# A nanobody against a DUF1488 domain-containing protein

The starting design was a 118-residue nanobody seated against a helix and a neighbouring strand-and-loop region of a DUF1488 domain-containing protein from Paraburkholderia sp. PGU19. All structures and binding outcomes here were computed, not measured.

Target: MAASNELRIMRRGGDLFFNHVYDDTILMIQVTHECLADVFGSEGAPDQDVKTLQANLSAIVKVATEKALRGEASPIRVTVADF

Starting binder: QVKLEESGGGLVQAGGSLRLSCAASGRTSSIFLTGWFRQTPGKERELVAAISWSGSTTHYADSVKGRFTISRDNAKSTVYLQMNSLKPEDTAVYYCAAVDKLSYYSYWGPGTQVTVSS

Backbone model:
Amino acid sequence: MAASNELRIMRRGGDLFFNHVYDDTILMIQVTHECLADVFGSEGAPDQDVKTLQANLSAIVKVATEKALRGEASPIRVTVADF
Amino acid sequence: QVKLEESGGGLVQAGGSLRLSCAASGRTSSIFLTGWFRQTPGKERELVAAISWSGSTTHYADSVKGRFTISRDNAKSTVYLQMNSLKPEDTAVYYCAAVDKLSYYSYWGPGTQVTVSS
Repeated sequence: MAASNELRIMRRGGDLFFNHVYDDTILMIQVTHECLADVFGSEGAPDQDVKTLQANLSAIVKVATEKALRGEASPIRVTVADF
Repeated sequence: QVKLEESGGGLVQAGGSLRLSCAASGRTSSIFLTGWFRQTPGKERELVAAISWSGSTTHYADSVKGRFTISRDNAKSTVYLQMNSLKPEDTAVYYCAAVDKLSYYSYWGPGTQVTVSS
């Protein structure tokens, strides 16, 4: 497995950001530090937050998809309140 | 401006099927995501299913997975929701939604009632 298909995740202000693609349209999704901890059980270290996001990507994208349909602009914020 | 019109709602017995249609007209060239929401009285609308404009990506609420299928017909600018194995809990007003990739404005249809009797 020489090439990696890993999701590119950027950290800013404790939150994690990544891009999700619908056909040719890119939406940036922001997952709050609190959401990773309180909803998904991350212990809060940066590498733990990244692993937690990756393990729960389907649930996070589903929430972001709903918010996009409701008209939220990129970046779409995924927070504790969405669960 | 985009106009969405739902059709196919009605009364059906539990275990039955319905197919909802959402016809999109107007300036649809920048629509990138469409979907179906449903709403019961006293509750907020909930997402049922979503599909990207090309049809390549789909999402489903857990409560409908395996029973409902979202699809679209590119030639007709129409999104469908095939609803099988209907339960009384599926009773709701169903709304079609579409979102514009340039403005992120969400368009909504007027809704269609689906009633599933036990």

Residues are numbered sequentially along each chain, not by an antibody scheme. In CDR1, binder F32 and L33 lay against target Y22, with L33 also reaching target T65 and L69. In CDR2, binder S52, W53, S54 and S56 hydrogen-bonded to target D23. In CDR3, binder V99 met target L69, Y104 met target L27 and A73, and S106 bonded to the target backbone at the helix's end. From the framework, F37 and L47 rested on the helix, and D62 formed a salt bridge with target K62. This design was the first running best.

## L33→R + Y104→F

The read on L33→R + Y104→F was a large predicted loss in affinity. Binder L33 had sat among target Y22, T65 and L69, and the mutant could not be placed reliably. A charge may suit that largely nonpolar patch poorly, but its effect was not separated from removing the hydroxyl of binder Y104.

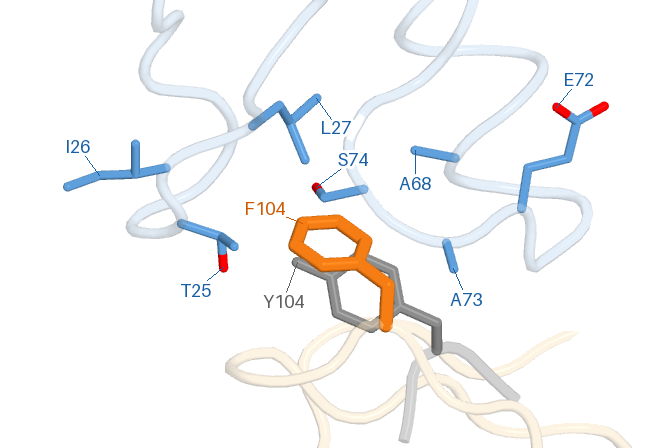
Y104→F near target L27 and A73, with the old side chain gray, the new one orange and target residues blue. These views use one predicted model apiece and draw its polar contacts as dashes; a bond that most other predictions lack is treated as absent in the text.

## K101→T

What K101→T did was sharply reduce predicted binding. Binder K101 had only grazed target T25, yet the mutant had no dependable pose. So light a contact does not explain the loss.

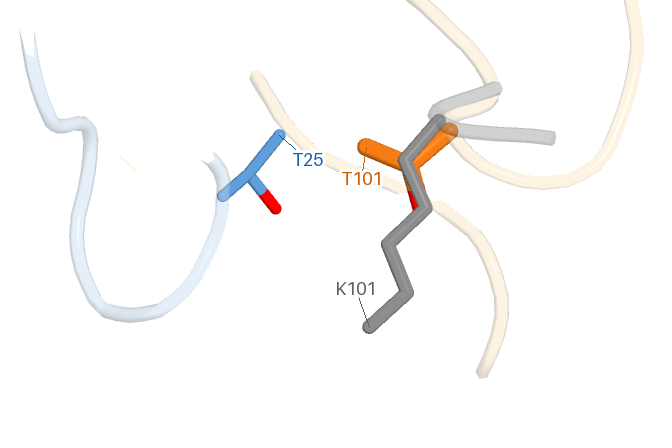
K101→T beside target T25, overlaid on the earlier pose.

## S56→G + S106→G

The verdict on S56→G + S106→G was essentially unchanged predicted binding. The glycines gave up hydrogen bonds to target D23 and the backbone of target L69, R70 and G71. Binder S52 and W53 also lost their bonds to target D23, while binder H59 gained one to target Y22, perhaps compensating. The starting design remained the running best.

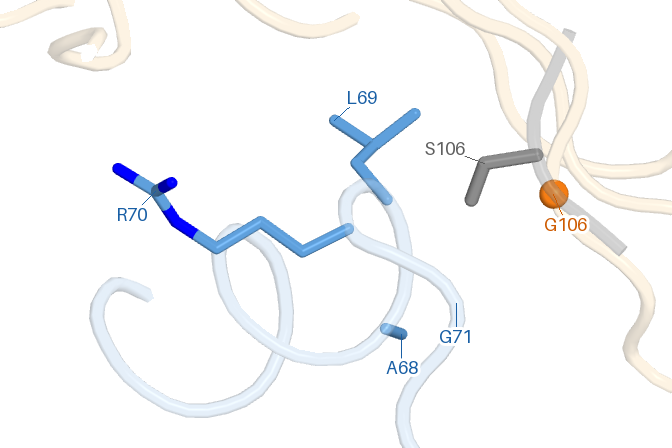
S106→G beside target A68, L69, R70 and G71.

## V99→A + K101→G

Against the target, V99→A + K101→G made for a far worse predicted binder. No reliable pose emerged. Alanine may have covered target L69 less well than valine, although replacing binder K101 had already proved costly alone.

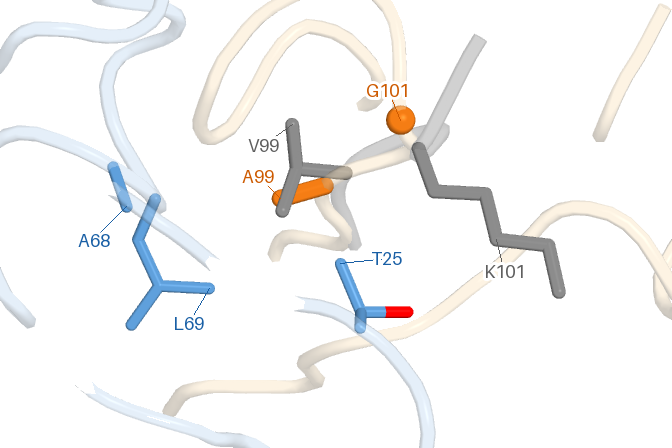
V99→A + K101→G near target T25, A68 and L69, overlaid on the earlier pose.

## F32→V + L33→F

As a result of F32→V + L33→F, much predicted affinity was lost. Both binder residues had leaned on target Y22, and the mutant's placement was uncertain. Since both replacements were hydrophobic, shape probably mattered as well as nonpolar character.

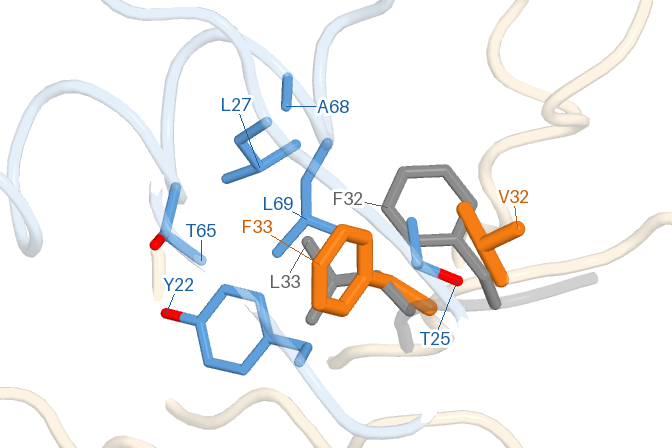
F32→V + L33→F among target Y22, T25, T65 and L69.

## T34→P + S106→G

T34→P + S106→G read as a large loss in computed affinity. Binder T34 had only brushed target L69, and the mutant found no convincing pose. Because S106→G had been tolerated in another pairing, suspicion fell on proline, which removes a backbone hydrogen-bond donor and can distort the fold.

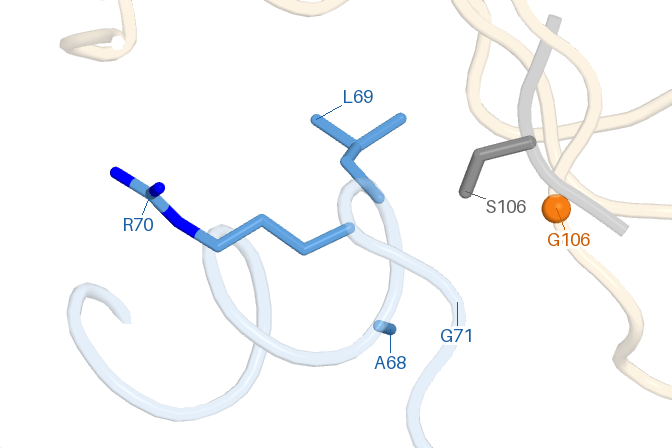
S106→G with target A68 through G71.

## T57→S

What T57→S did was boost predicted binding. Serine kept the contact with target Y22 despite lacking threonine's methyl group. Binder H59 gained a hydrogen bond to that tyrosine, while binder S52 and W53 lost theirs to target D23. The same exchange had accompanied the neutral glycine pair, so it does not fully explain the gain. This mutant became the running best.

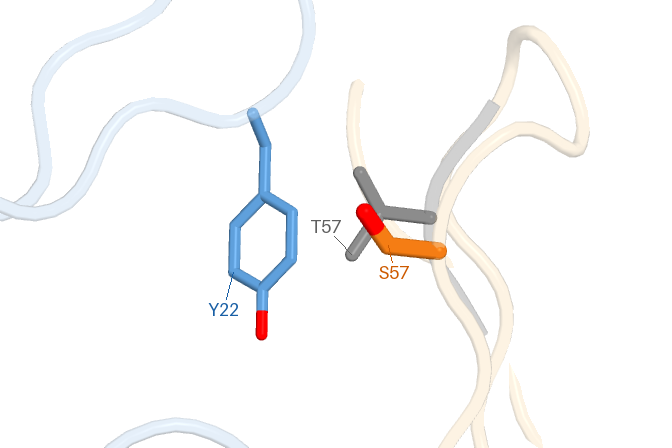
T57→S beside target Y22.

## S52→N + S54→N

The verdict on S52→N + S54→N was improved predicted binding. Binder N52 stayed against target Y22 and added a hydrogen bond to target D23, plausibly through its longer reach. Binder N54 kept a side-chain bond to that aspartate and exchanged its backbone bond for packing, while binder W53 regained its bond and S56 lost its own.

Farther away, binder Y104 and S106 gained bonds to the backbone of target I26 and A68, respectively, as binder L33 left target L69 and binder Y104 left target A73. Neither edit could be credited alone, and both entered the running best.

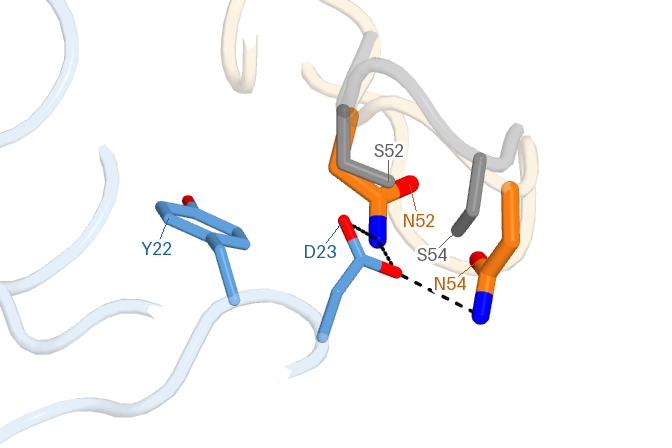
S52→N + S54→N beside target Y22 and D23.

## L33→A

L33→A made for a far worse binder in the predictions. Leucine had spanned target Y22 and T65, and with alanine the complex could not be modelled with confidence. This single edit suggested that the patch needed more nonpolar bulk than a methyl group.

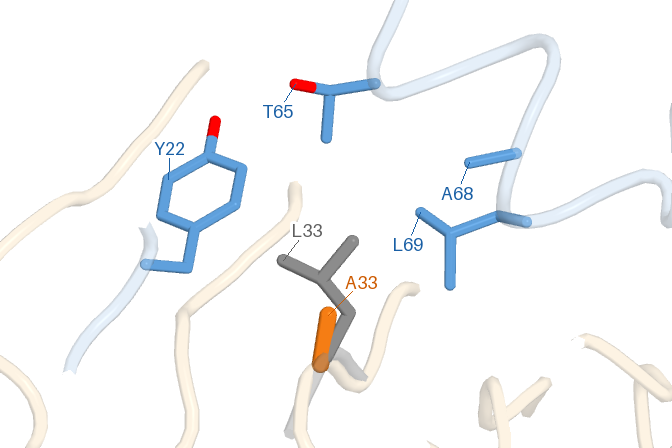
L33→A near target Y22, T65 and L69, overlaid on the earlier pose.

## F32→G + Y104→D

With F32→G + Y104→D, modelled affinity fell steeply. Binder G32 lost target Y22 and scarcely reached target T25, while binder D104 lost both the packing on target T25 and the bond to target I26. Binder K101 also left that threonine. Uncovering this strand region probably hurt, although the edits were not separated.

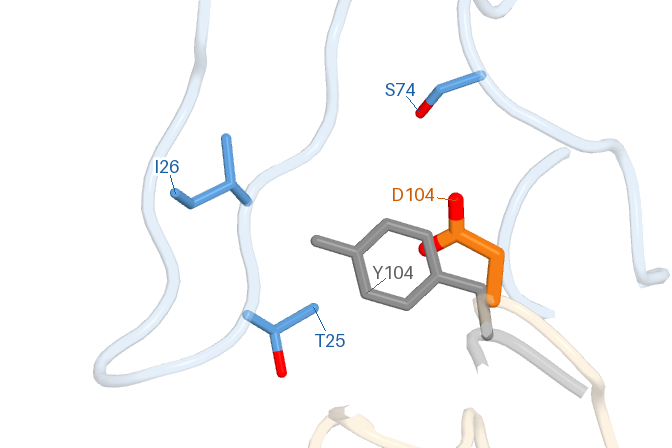
Y104→D near target T25, I26 and S74.

## F32→R

The read on F32→R was a large predicted loss in affinity. Arginine formed a salt bridge with target D24 but abandoned target Y22, and binder N52 and W53 lost their bonds to target D23. The new charge pair apparently could not repay the lost aromatic packing and hydrogen bonds.

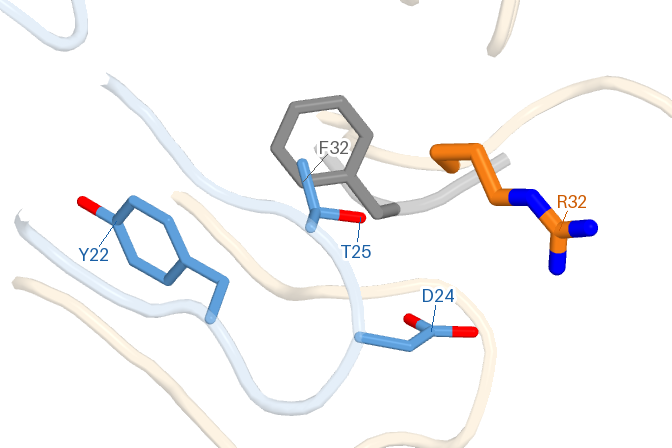
F32→R beside target Y22, D24 and T25.

## N54→L + S106→R

What N54→L + S106→R did was greatly reduce expected binding. No trustworthy pose resulted. Leucine's side chain cannot hydrogen-bond to target D23, and arginine may have been too long for serine's place at the end of the target helix. Either could have been responsible.

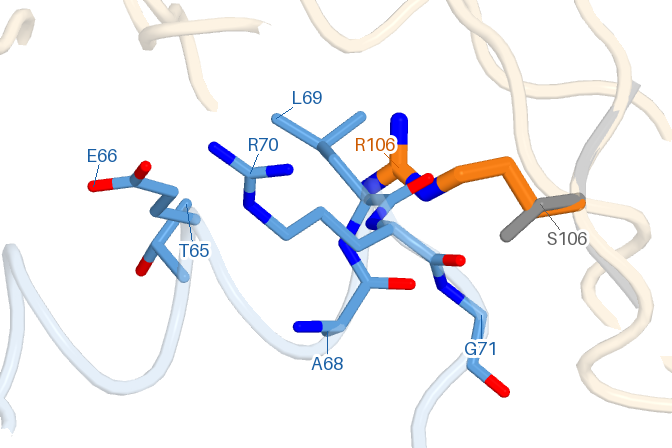
S106→R near target A68 through G71, overlaid on the earlier pose.

## F32→H + Y104→H

The verdict on F32→H + Y104→H was much weaker predicted binding. Binder H32 hydrogen-bonded to target T25 but lost target Y22, and binder H104 shifted to target G71 and A73. As with glycine and arginine at binder position 32, the decline coincided with losing the tyrosine contact.

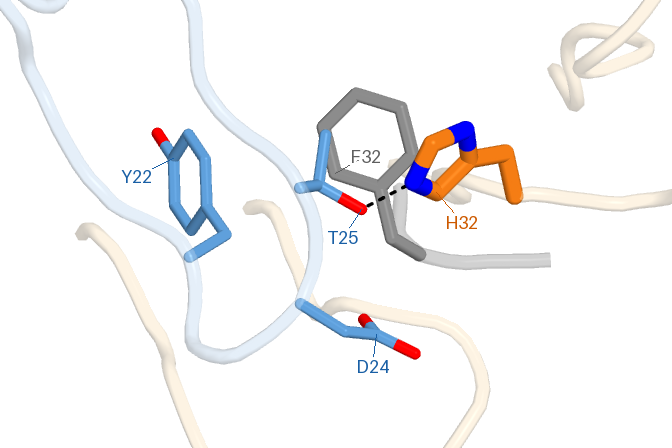
F32→H beside target Y22, D24 and T25.

## L33→N + S57→V

Against the target, L33→N + S57→V made for a much poorer predicted binder. The nanobody adopted a different pose, in which binder N33 hydrogen-bonded to target Y22 and binder V57 lay on target T65, E66 and L69. These contacts belonged to a rearranged interface and were not simple additions to the old one.

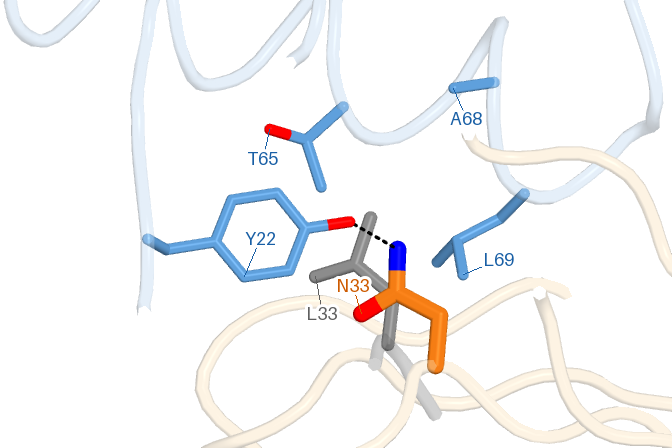
L33→N among target Y22, T65, A68 and L69.

## Y104→E + S106→I

As a result of Y104→E + S106→I, computed affinity dropped sharply. Both original residues had hydrogen-bonded to the target backbone, and the mutant had no settled placement. Neither new side chain normally donates a hydrogen bond, but earlier tolerance of glycine at binder position 106 suggested that added bulk or charge also mattered.

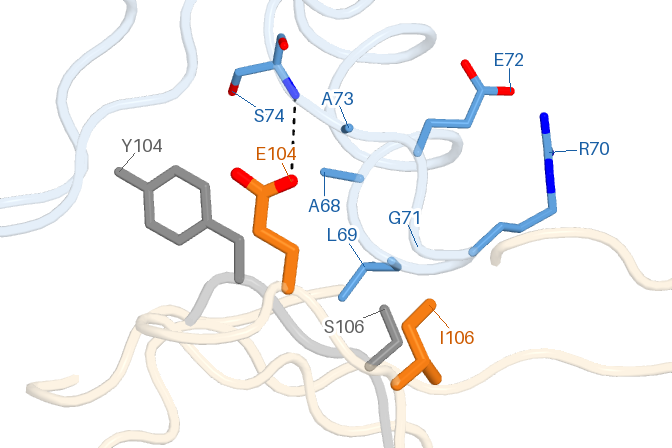
Y104→E + S106→I near target A68 through S74.

## W53→N + A98→M

W53→N + A98→M read as a loss in predicted affinity, though a less drastic one. Binder N53 lacked tryptophan's backbone bond to target D23, and binder M98 lost alanine's faint contact with target L69. Tryptophan may have helped shape CDR2, but methionine's effect was not isolated.

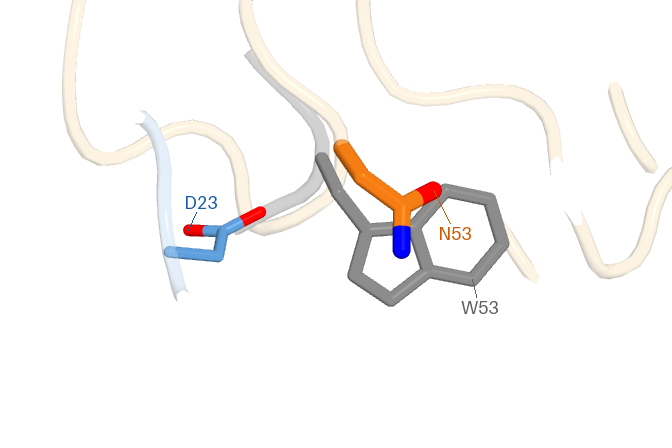
W53→N beside target D23.

## T34→D + K101→D

What T34→D + K101→D did was severely reduce modelled binding. In the running best, binder K101 formed a salt bridge with target D24, so aspartate would be expected to meet repulsion there. Binder D34 also put a charge near nonpolar target L69. With no reliable pose, both explanations remained tentative.

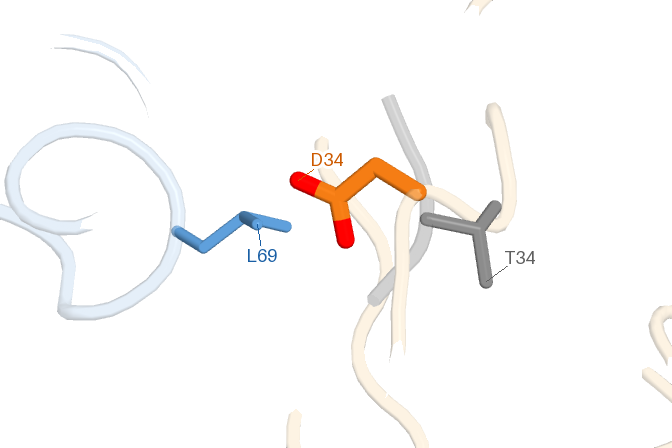
T34→D near target L69, overlaid on the earlier pose.

## V99→Y

The verdict on V99→Y was greatly reduced predicted binding. Valine had fitted against target L69, whereas the mutant could not be positioned convincingly. The aromatic ring was probably too large for that space.

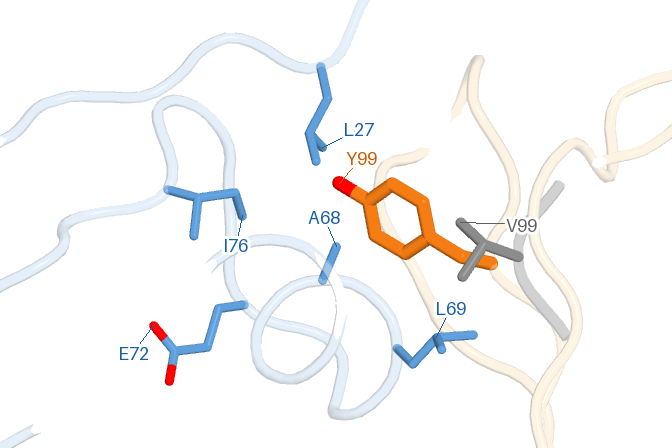
V99→Y near target L27, A68 and L69.

## N54→S + Y104→G

Against the target, N54→S + Y104→G made for a better predicted binder. The restored serine bonded to target D23 through both backbone and side chain, and binder L33 recovered target L69. Glycine gave up the tyrosine's contacts with target T25 and I26, so these were dispensable in this setting, although neither edit could claim the gain alone. The mutant became the running best.

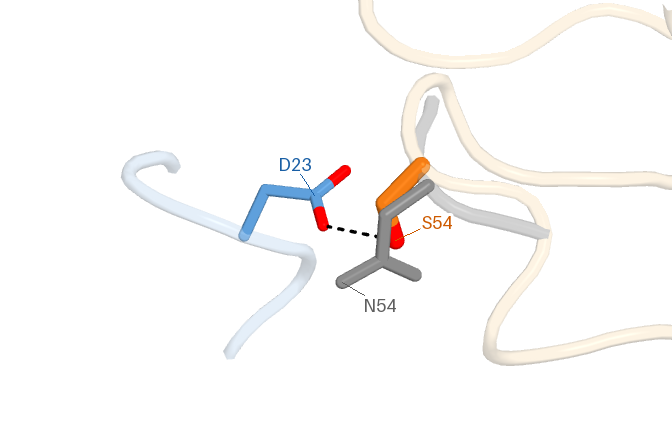
N54→S beside target D23.

## S52→N + T57→S + Y104→G

The overall best design carried these three edits. It had a confidently modelled interface and was predicted to bind far better than the starting design.

Final binder: QVKLEESGGGLVQAGGSLRLSCAASGRTSSIFLTGWFRQTPGKERELVAAINWSGSSTHYADSVKGRFTISRDNAKSTVYLQMNSLKPEDTAVYYCAAVDKLSGYSYWGPGTQVTVSS

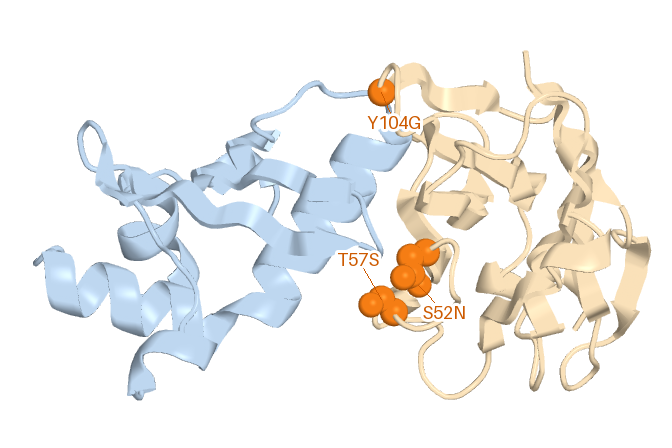
The whole final complex, with the target pale blue, the binder pale orange and the side chains that differ from the start as orange spheres.

## What this target wants from a binder

The predictions favored well-fitted nonpolar side chains over target Y22, T25, T65 and L69: phenylalanine at binder position 32, leucine at 33 and compact valine at 99. Framework F37, L47 and D62 also met the target helix, but were never varied.

Around this core, they favored polar partners. Binder N52, S54 and the W53 backbone engaged target D23, small S57 and hydrogen-bonding H59 met target Y22, and positive K101 paired with target D24. Small residues suited the end of CDR3, with glycine at binder position 104 and serine at 106.

The predictions argued against replacing binder F32, L33, V99 or K101, even to gain a salt bridge or hydrogen bond. On the weaker evidence of paired edits, they also disfavored proline or aspartate at binder position 34 and bulky side chains at 106.